Designing a minibinder against an Omnitrophica phosphatase-domain protein

This site mixes aromatic rings, charged side chains and loops with polar backbone groups. The chemical problem is to cover the oily surfaces while giving a partner to each polar group that loses its water. The target is a phosphotyrosine protein phosphatase I domain-containing protein from an Omnitrophica bacterium.

Target sequence: MKENIFEKSKPRILILCSHNSVRSQLAEAVFRYLGKGKIEVKSAGINPCGVNPYVYKVLEEVGISSGGLYSKSVTEFINRKFDYVITVCDRADKSCPVFSGKYRKIHYPLSDPGEAQDQEIDALSAFRNTRNIIKALAIEFLGLELKKANLKCPFCGVIQEIDIPQDRRFAFYKCPHCQKRISPSKESCCVICGFSDKICPEFYKQTIEKFLREEA

Starting minibinder: GERERRLREAYDALADVFMDLEQRGDRDQSAASAVFAEAYRQFGDEFVEFVRREGNPSFLEVVLELLAALLQ

Every structure and binding effect here comes from computational prediction, with nothing measured. Each step makes replacements in the baseline, the best design so far. The binder has 72 residues, so all residues with higher numbers belong to the target.

Step 1. Problem: In helix 1 of the binder, Phe18 grazes target Ala171 and Phe172, while Glu22 grazes Arg168 and Ala171. Is the predicted effect of F18L with E22Q on affinity positive, negative, or null? Solution: Positive, and both enter the baseline. Gln22 hydrogen-bonds to the backbone of Arg169 and Ala171, rests against Phe170, and bonds through its own backbone to Arg168. Leu18 only brushes Ala171, and binder Tyr11 now meets Phe172. An amide, able to donate and accept hydrogen bonds, plausibly suits this loop, although neither replacement is tested alone.

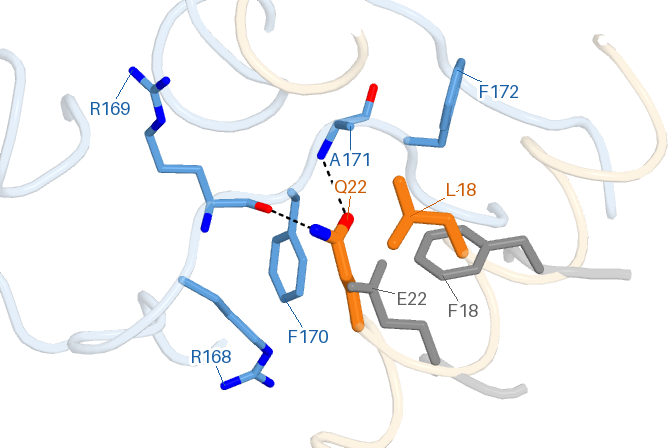
E22Q and F18L beside target Arg168 to Phe172, with old side chains gray, new ones orange and target residues blue. Only one of the repeated predictions is pictured each time, with dashes for its possible hydrogen bonds; the text follows the consensus of the predictions, so the two can differ.

Step 2. Problem: In helix 1, Tyr11 lies against target Phe172 and Asp12 forms a salt bridge with Arg181. Characterise the predicted binding outcome of Y11K with D12S. Solution: Greatly impaired binding. Lys11 finds no lasting contact, and Ser12 offers Arg181 only a hydrogen bond. Losing ring packing and a charge pair probably outweighs a new backbone bond between binder Gly55 and target Glu187.

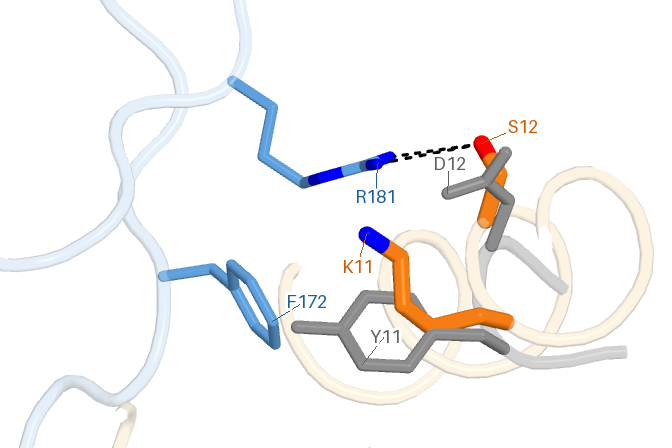
Y11K and D12S with target Phe172 and Arg181.

Step 3. Problem: Binder loop residue Asn56 hydrogen-bonds to the backbone of target Ala171 and touches Pro184, while Phe59 in helix 4 meets Phe172. Could N56Y with F59M weaken the interaction? Solution: Yes, it is predicted to weaken it greatly. The binder cannot be placed reliably, so its new contacts are unknown. Removing both a hydrogen-bonding amide and a ring contact is a possible cause.

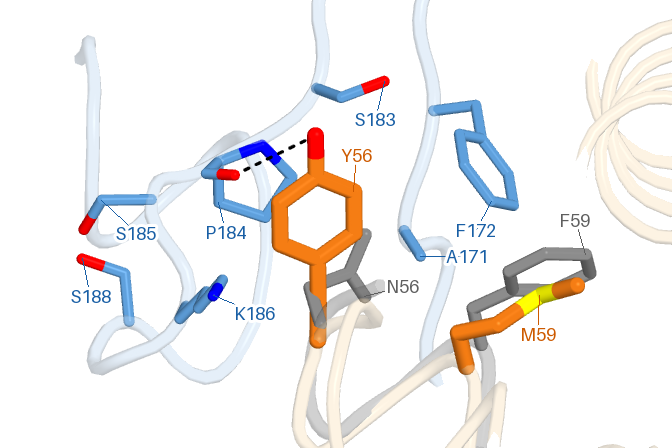
N56Y and F59M near target Ala171, Phe172 and Pro184.

Step 4. Problem: The backbone of Arg52, in helix 3, hydrogen-bonds to target Lys186, and Phe59 rests on Phe172. Is the predicted effect of R52L with F59D positive, negative, or null? Solution: Strongly negative, with no dependable bound arrangement. A carboxylate is probably a poor neighbour for the Phe172 ring, though R52L may share the blame.

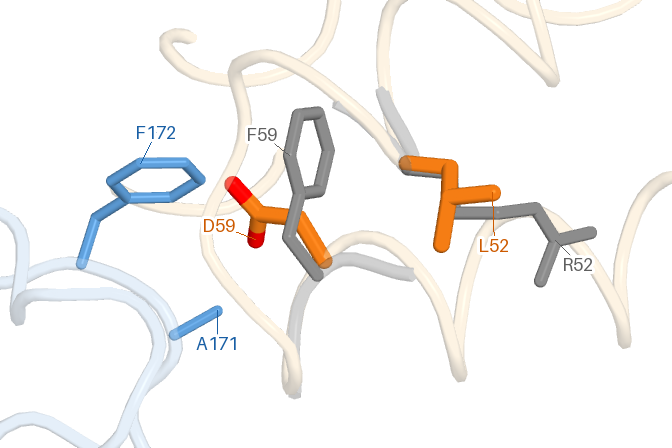
F59D and R52L, shown with target Ala171 and Phe172.

Step 5. Problem: Gln23 in helix 1 contacts target Tyr173 and Lys174 and hydrogen-bonds to the latter's backbone. Loop residue Gly55 just reaches Lys186. Characterise the predicted binding outcome of Q23T with G55Q. Solution: Essentially unchanged binding, so the baseline stays. Thr23 reproduces the glutamine's contacts, suggesting that a hydroxyl can serve here, while Gln55 only skims Lys186 and Glu187. New contacts from binder Leu18 and Gln22 to Phe172 bring no clear benefit.

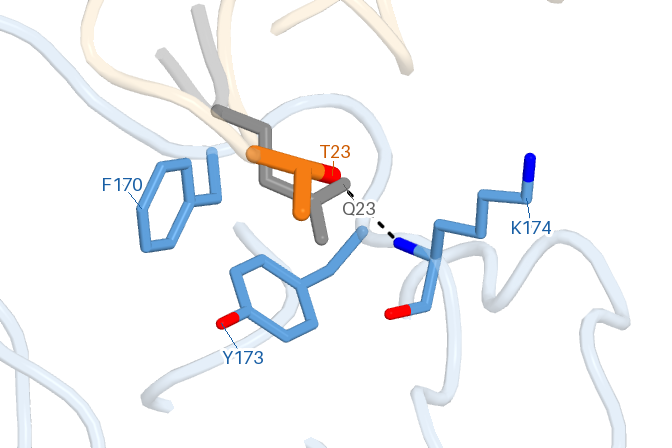
Q23T beside target Phe170, Tyr173 and Lys174.

Step 6. Problem: Asp12 pairs with target Arg181. Ser58 in helix 4 sits against Arg169 and Ala171 and hydrogen-bonds to Arg169 and the Cys189 backbone. Could D12E with S58Y weaken the interaction? Solution: Yes, a large weakening is expected. Glu12 keeps the salt bridge. Tyr58 still touches Arg169 and Ala171 but loses the serine's hydrogen bonds, and binder Tyr11 leaves Phe172. The ring may be too bulky for this spot.

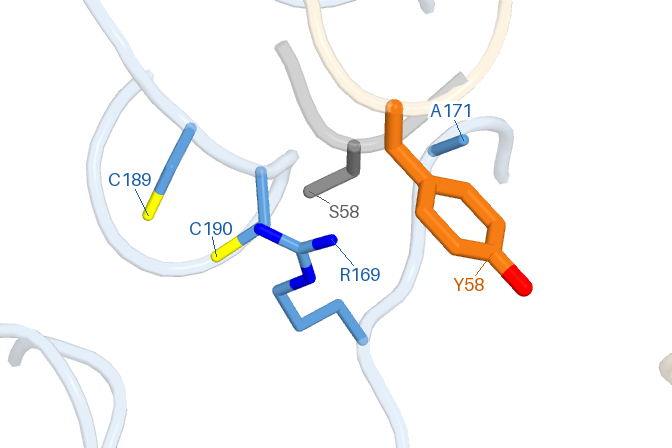
S58Y among target Arg169, Ala171, Cys189 and Cys190.

Step 7. Problem: Gln23 engages target Tyr173 and Lys174, and Pro57 in helix 4 lies against Lys186, Ser188 and Cys189. Is the predicted effect of Q23L with P57Y positive, negative, or null? Solution: Strongly negative. Leu23 makes no stable contact, Tyr57 leans on Arg169 and Cys189, and binder Gln22 trades its bonds to the Arg169 and Ala171 backbone for one to Phe172. Lost hydrogen bonding is a likely cause, but either replacement could contribute.

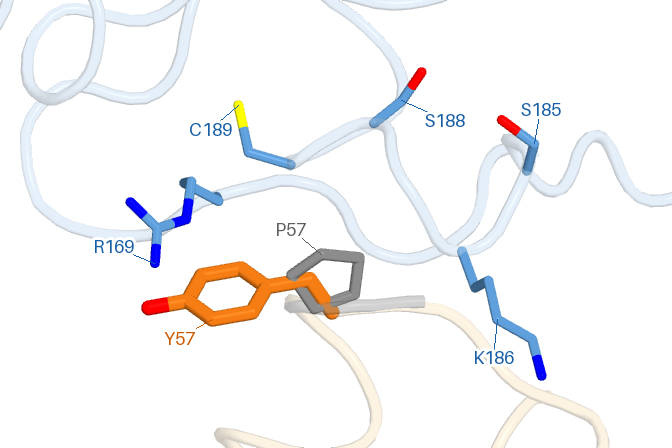
P57Y with target Arg169, Lys186, Ser188 and Cys189.

Step 8. Problem: In helix 1, Ala15 touches target Phe172 and Arg181, while Met19 spans Phe172, Tyr173, Lys174 and Arg181. Characterise the predicted binding outcome of A15W with M19I. Solution: Greatly impaired binding, and no trustworthy complex emerges. Tryptophan may overcrowd the space of a methyl group, and branched isoleucine may lack methionine's reach.

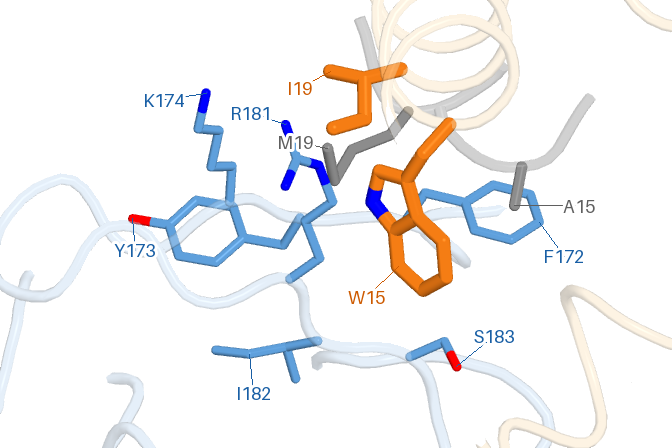
A15W and M19I near target Phe172, Tyr173, Lys174 and Arg181.

Step 9. Problem: Leu18 in helix 1 brushes target Ala171, and loop residue Gly55 brushes Lys186. Could L18V with G55Q weaken the interaction? Solution: Unlikely; it is predicted to strengthen it, and both join the baseline. Val18 has no persistent contact. Gln55 lies against Lys186 and Glu187, making a backbone-to-backbone hydrogen bond and a further one with Glu187, which binder Pro57 now also touches. These contacts may explain the gain, but G55Q does not form them in step 5, so its value seems to depend on the accompanying replacement.

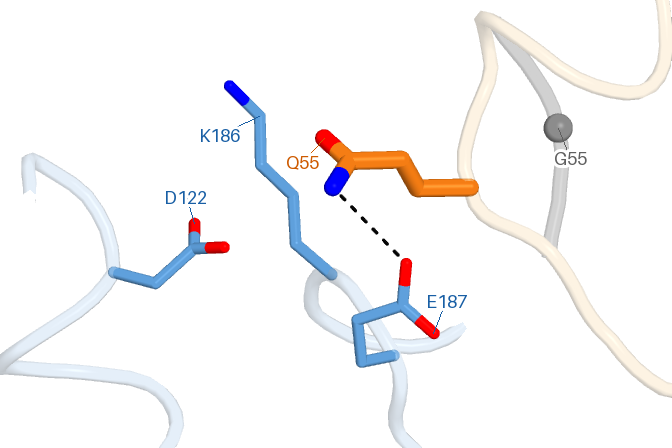
G55Q with target Asp122, Lys186 and Glu187.

Step 10. Problem: Met19 covers target Phe172 to Lys174 and Arg181, while Ser58 bonds to Arg169 and Cys189. Is the predicted effect of M19F with S58Y positive, negative, or null? Solution: Strongly negative, leaving the binder's position uncertain. Rigid rings may fit these places poorly. Since S58Y also features in the loss at step 6, the cost of Phe19 itself is unclear.

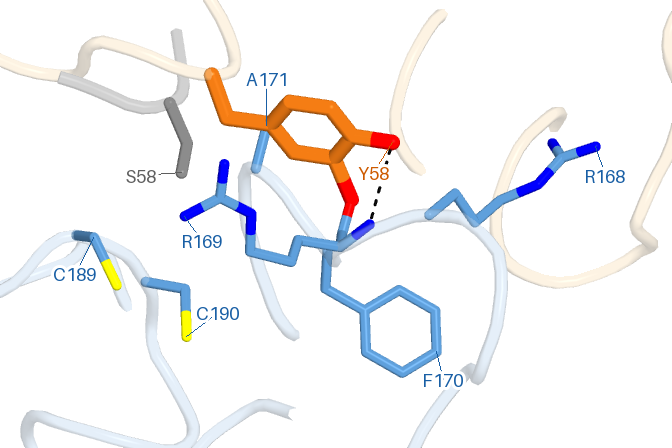
S58Y beside target Arg168 to Ala171, Cys189 and Cys190.

Step 11. Problem: Ala15 and Met19 both present nonpolar surfaces to target Phe172 and Arg181. Characterise the predicted binding outcome of A15D with M19N. Solution: Greatly impaired binding, without a reliable placement. Although Arg181 might seem to invite an acid, burying polar groups beside Phe172 probably costs too much in lost hydration.

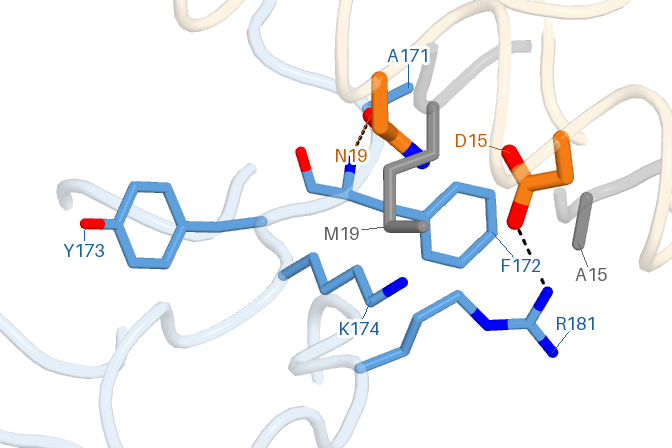
A15D and M19N near target Ala171 to Lys174 and Arg181.

Step 12. Problem: Ala15 sits against target Phe172 and Arg181, whereas Arg24, also in helix 1, has no regular target partner. Could A15L with R24S weaken the interaction? Solution: Yes, the predicted loss is large, and the bound geometry is unresolved. Leucine is nonpolar like alanine, which points to size as a constraint at position 15, though an indirect effect of R24S remains possible.

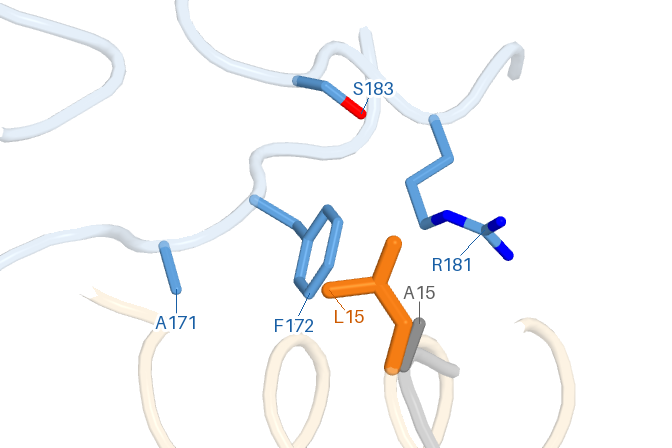
A15L with target Ala171, Phe172, Arg181 and Ser183.

Step 13. Problem: Ser58 bonds to target Arg169 and Cys189, and Phe59 contacts Phe172. Is the predicted effect of S58Q with F59L positive, negative, or null? Solution: Negative, though less severely than the earlier losses. Gln58 keeps those bonds and also reaches Phe170 and Cys190, and Leu59 still meets Phe172. However, binder Gln55 loses its Lys186 packing and Glu187 hydrogen bonds, suggesting that the new side chains disturb the neighbouring loop's fit.

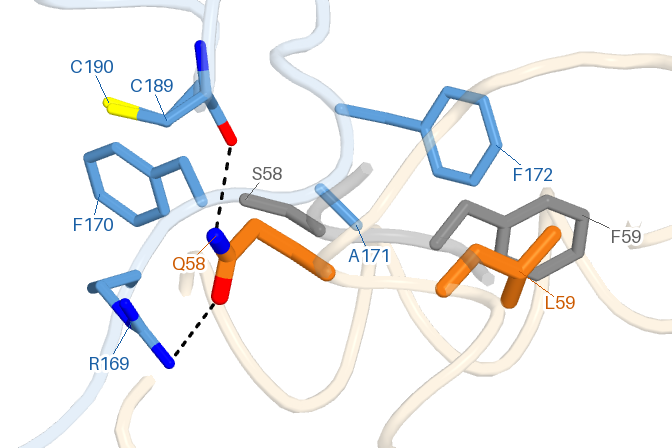
S58Q and F59L among target Arg169 to Phe172, Cys189 and Cys190.

Step 14. Problem: Asn56 bonds to the backbone of target Ala171, and Ser58 to that of Cys189 as well as to Arg169. Characterise the predicted binding outcome of N56F with S58E. Solution: Greatly impaired binding. Phe56 contacts Phe172, Ser183 and Pro184, and new salt bridges join Glu58 to Arg169 and binder Glu65 to Arg168. Yet both bonds to the target backbone vanish, and binder Tyr11, Gln22 and Gln55 each lose a contact. Added charge pairs apparently cannot make up for that.

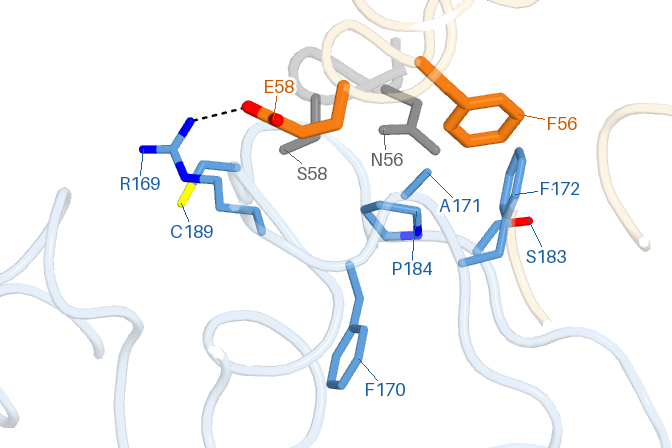
N56F and S58E with target Arg169, Ala171, Phe172, Pro184 and Cys189.

Step 15. Problem: Met19 and Gln23 both lie against target Tyr173 and Lys174. Could M19D with Q23D weaken the interaction? Solution: Yes, a large weakening is predicted, with no credible docking. Despite the positive charges nearby, short aspartates probably supply neither methionine's packing nor glutamine's bond to the Lys174 backbone.

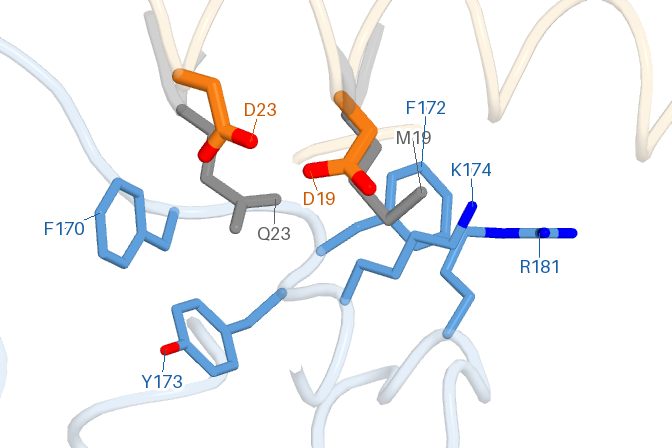
M19D and Q23D near target Phe172, Tyr173, Lys174 and Arg181.

Step 16. Problem: Gln22 hydrogen-bonds with target Arg168, Arg169 and Ala171, and Glu61 in helix 4 forms a salt bridge with Arg169. Is the predicted effect of Q22K with E61W positive, negative, or null? Solution: Strongly negative. Lys22 merely rests against Arg168, and Trp61 has no lasting contact. Losing both polar attachments to the same target loop is the likely reason.

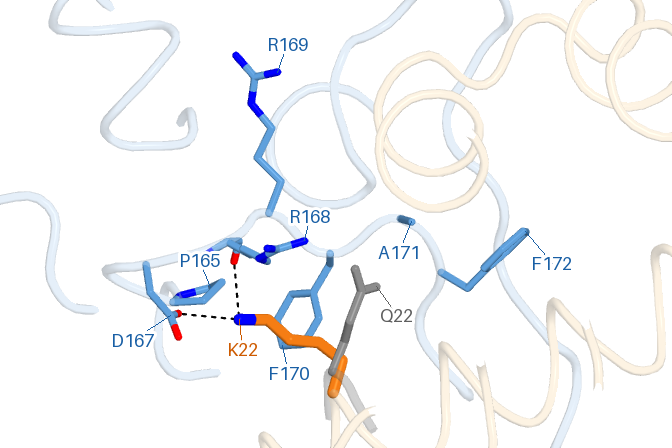
Q22K beside target Asp167 to Phe172.

The best design comes from step 9. It differs from the start by F18V, E22Q and G55Q, and is predicted to bind far better, through a confidently modelled interface.

Final sequence: GERERRLREAYDALADVVMDLQQRGDRDQSAASAVFAEAYRQFGDEFVEFVRREQNPSFLEVVLELLAALLQ

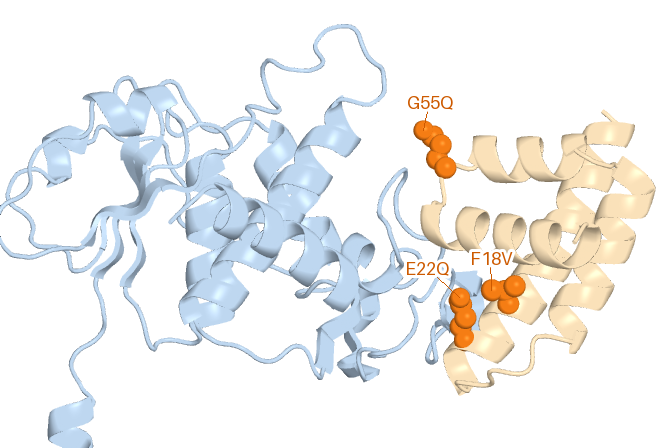
The final complex, with the target pale blue, the binder pale orange and side chains that differ from the start as orange spheres.

Because the replacements come in pairs, preferences at single positions are inferences. The predictions favor a largely nonpolar cover for target Phe172, built from small Ala15, flexible Met19 and aromatic Tyr11 and Phe59. Around it, they favor neutral polar residues that bond to the target's backbone: Gln22 to Arg169 and Ala171, glutamine or perhaps threonine at 23 to Lys174, Gln55 to Glu187, Asn56 to Ala171, and compact Ser58 to Cys189. Salt bridges complete the modelled interface, linking binder Asp12 and Asp16 to Arg181, Glu61 to Arg169, and Arg27 to Asp167.

The predictions disfavor enlarging binder positions 15 and 58, putting acids at 15, 19 or 59, and exchanging the hydrogen-bonding side chains at 23 and 56 for oily or aromatic ones.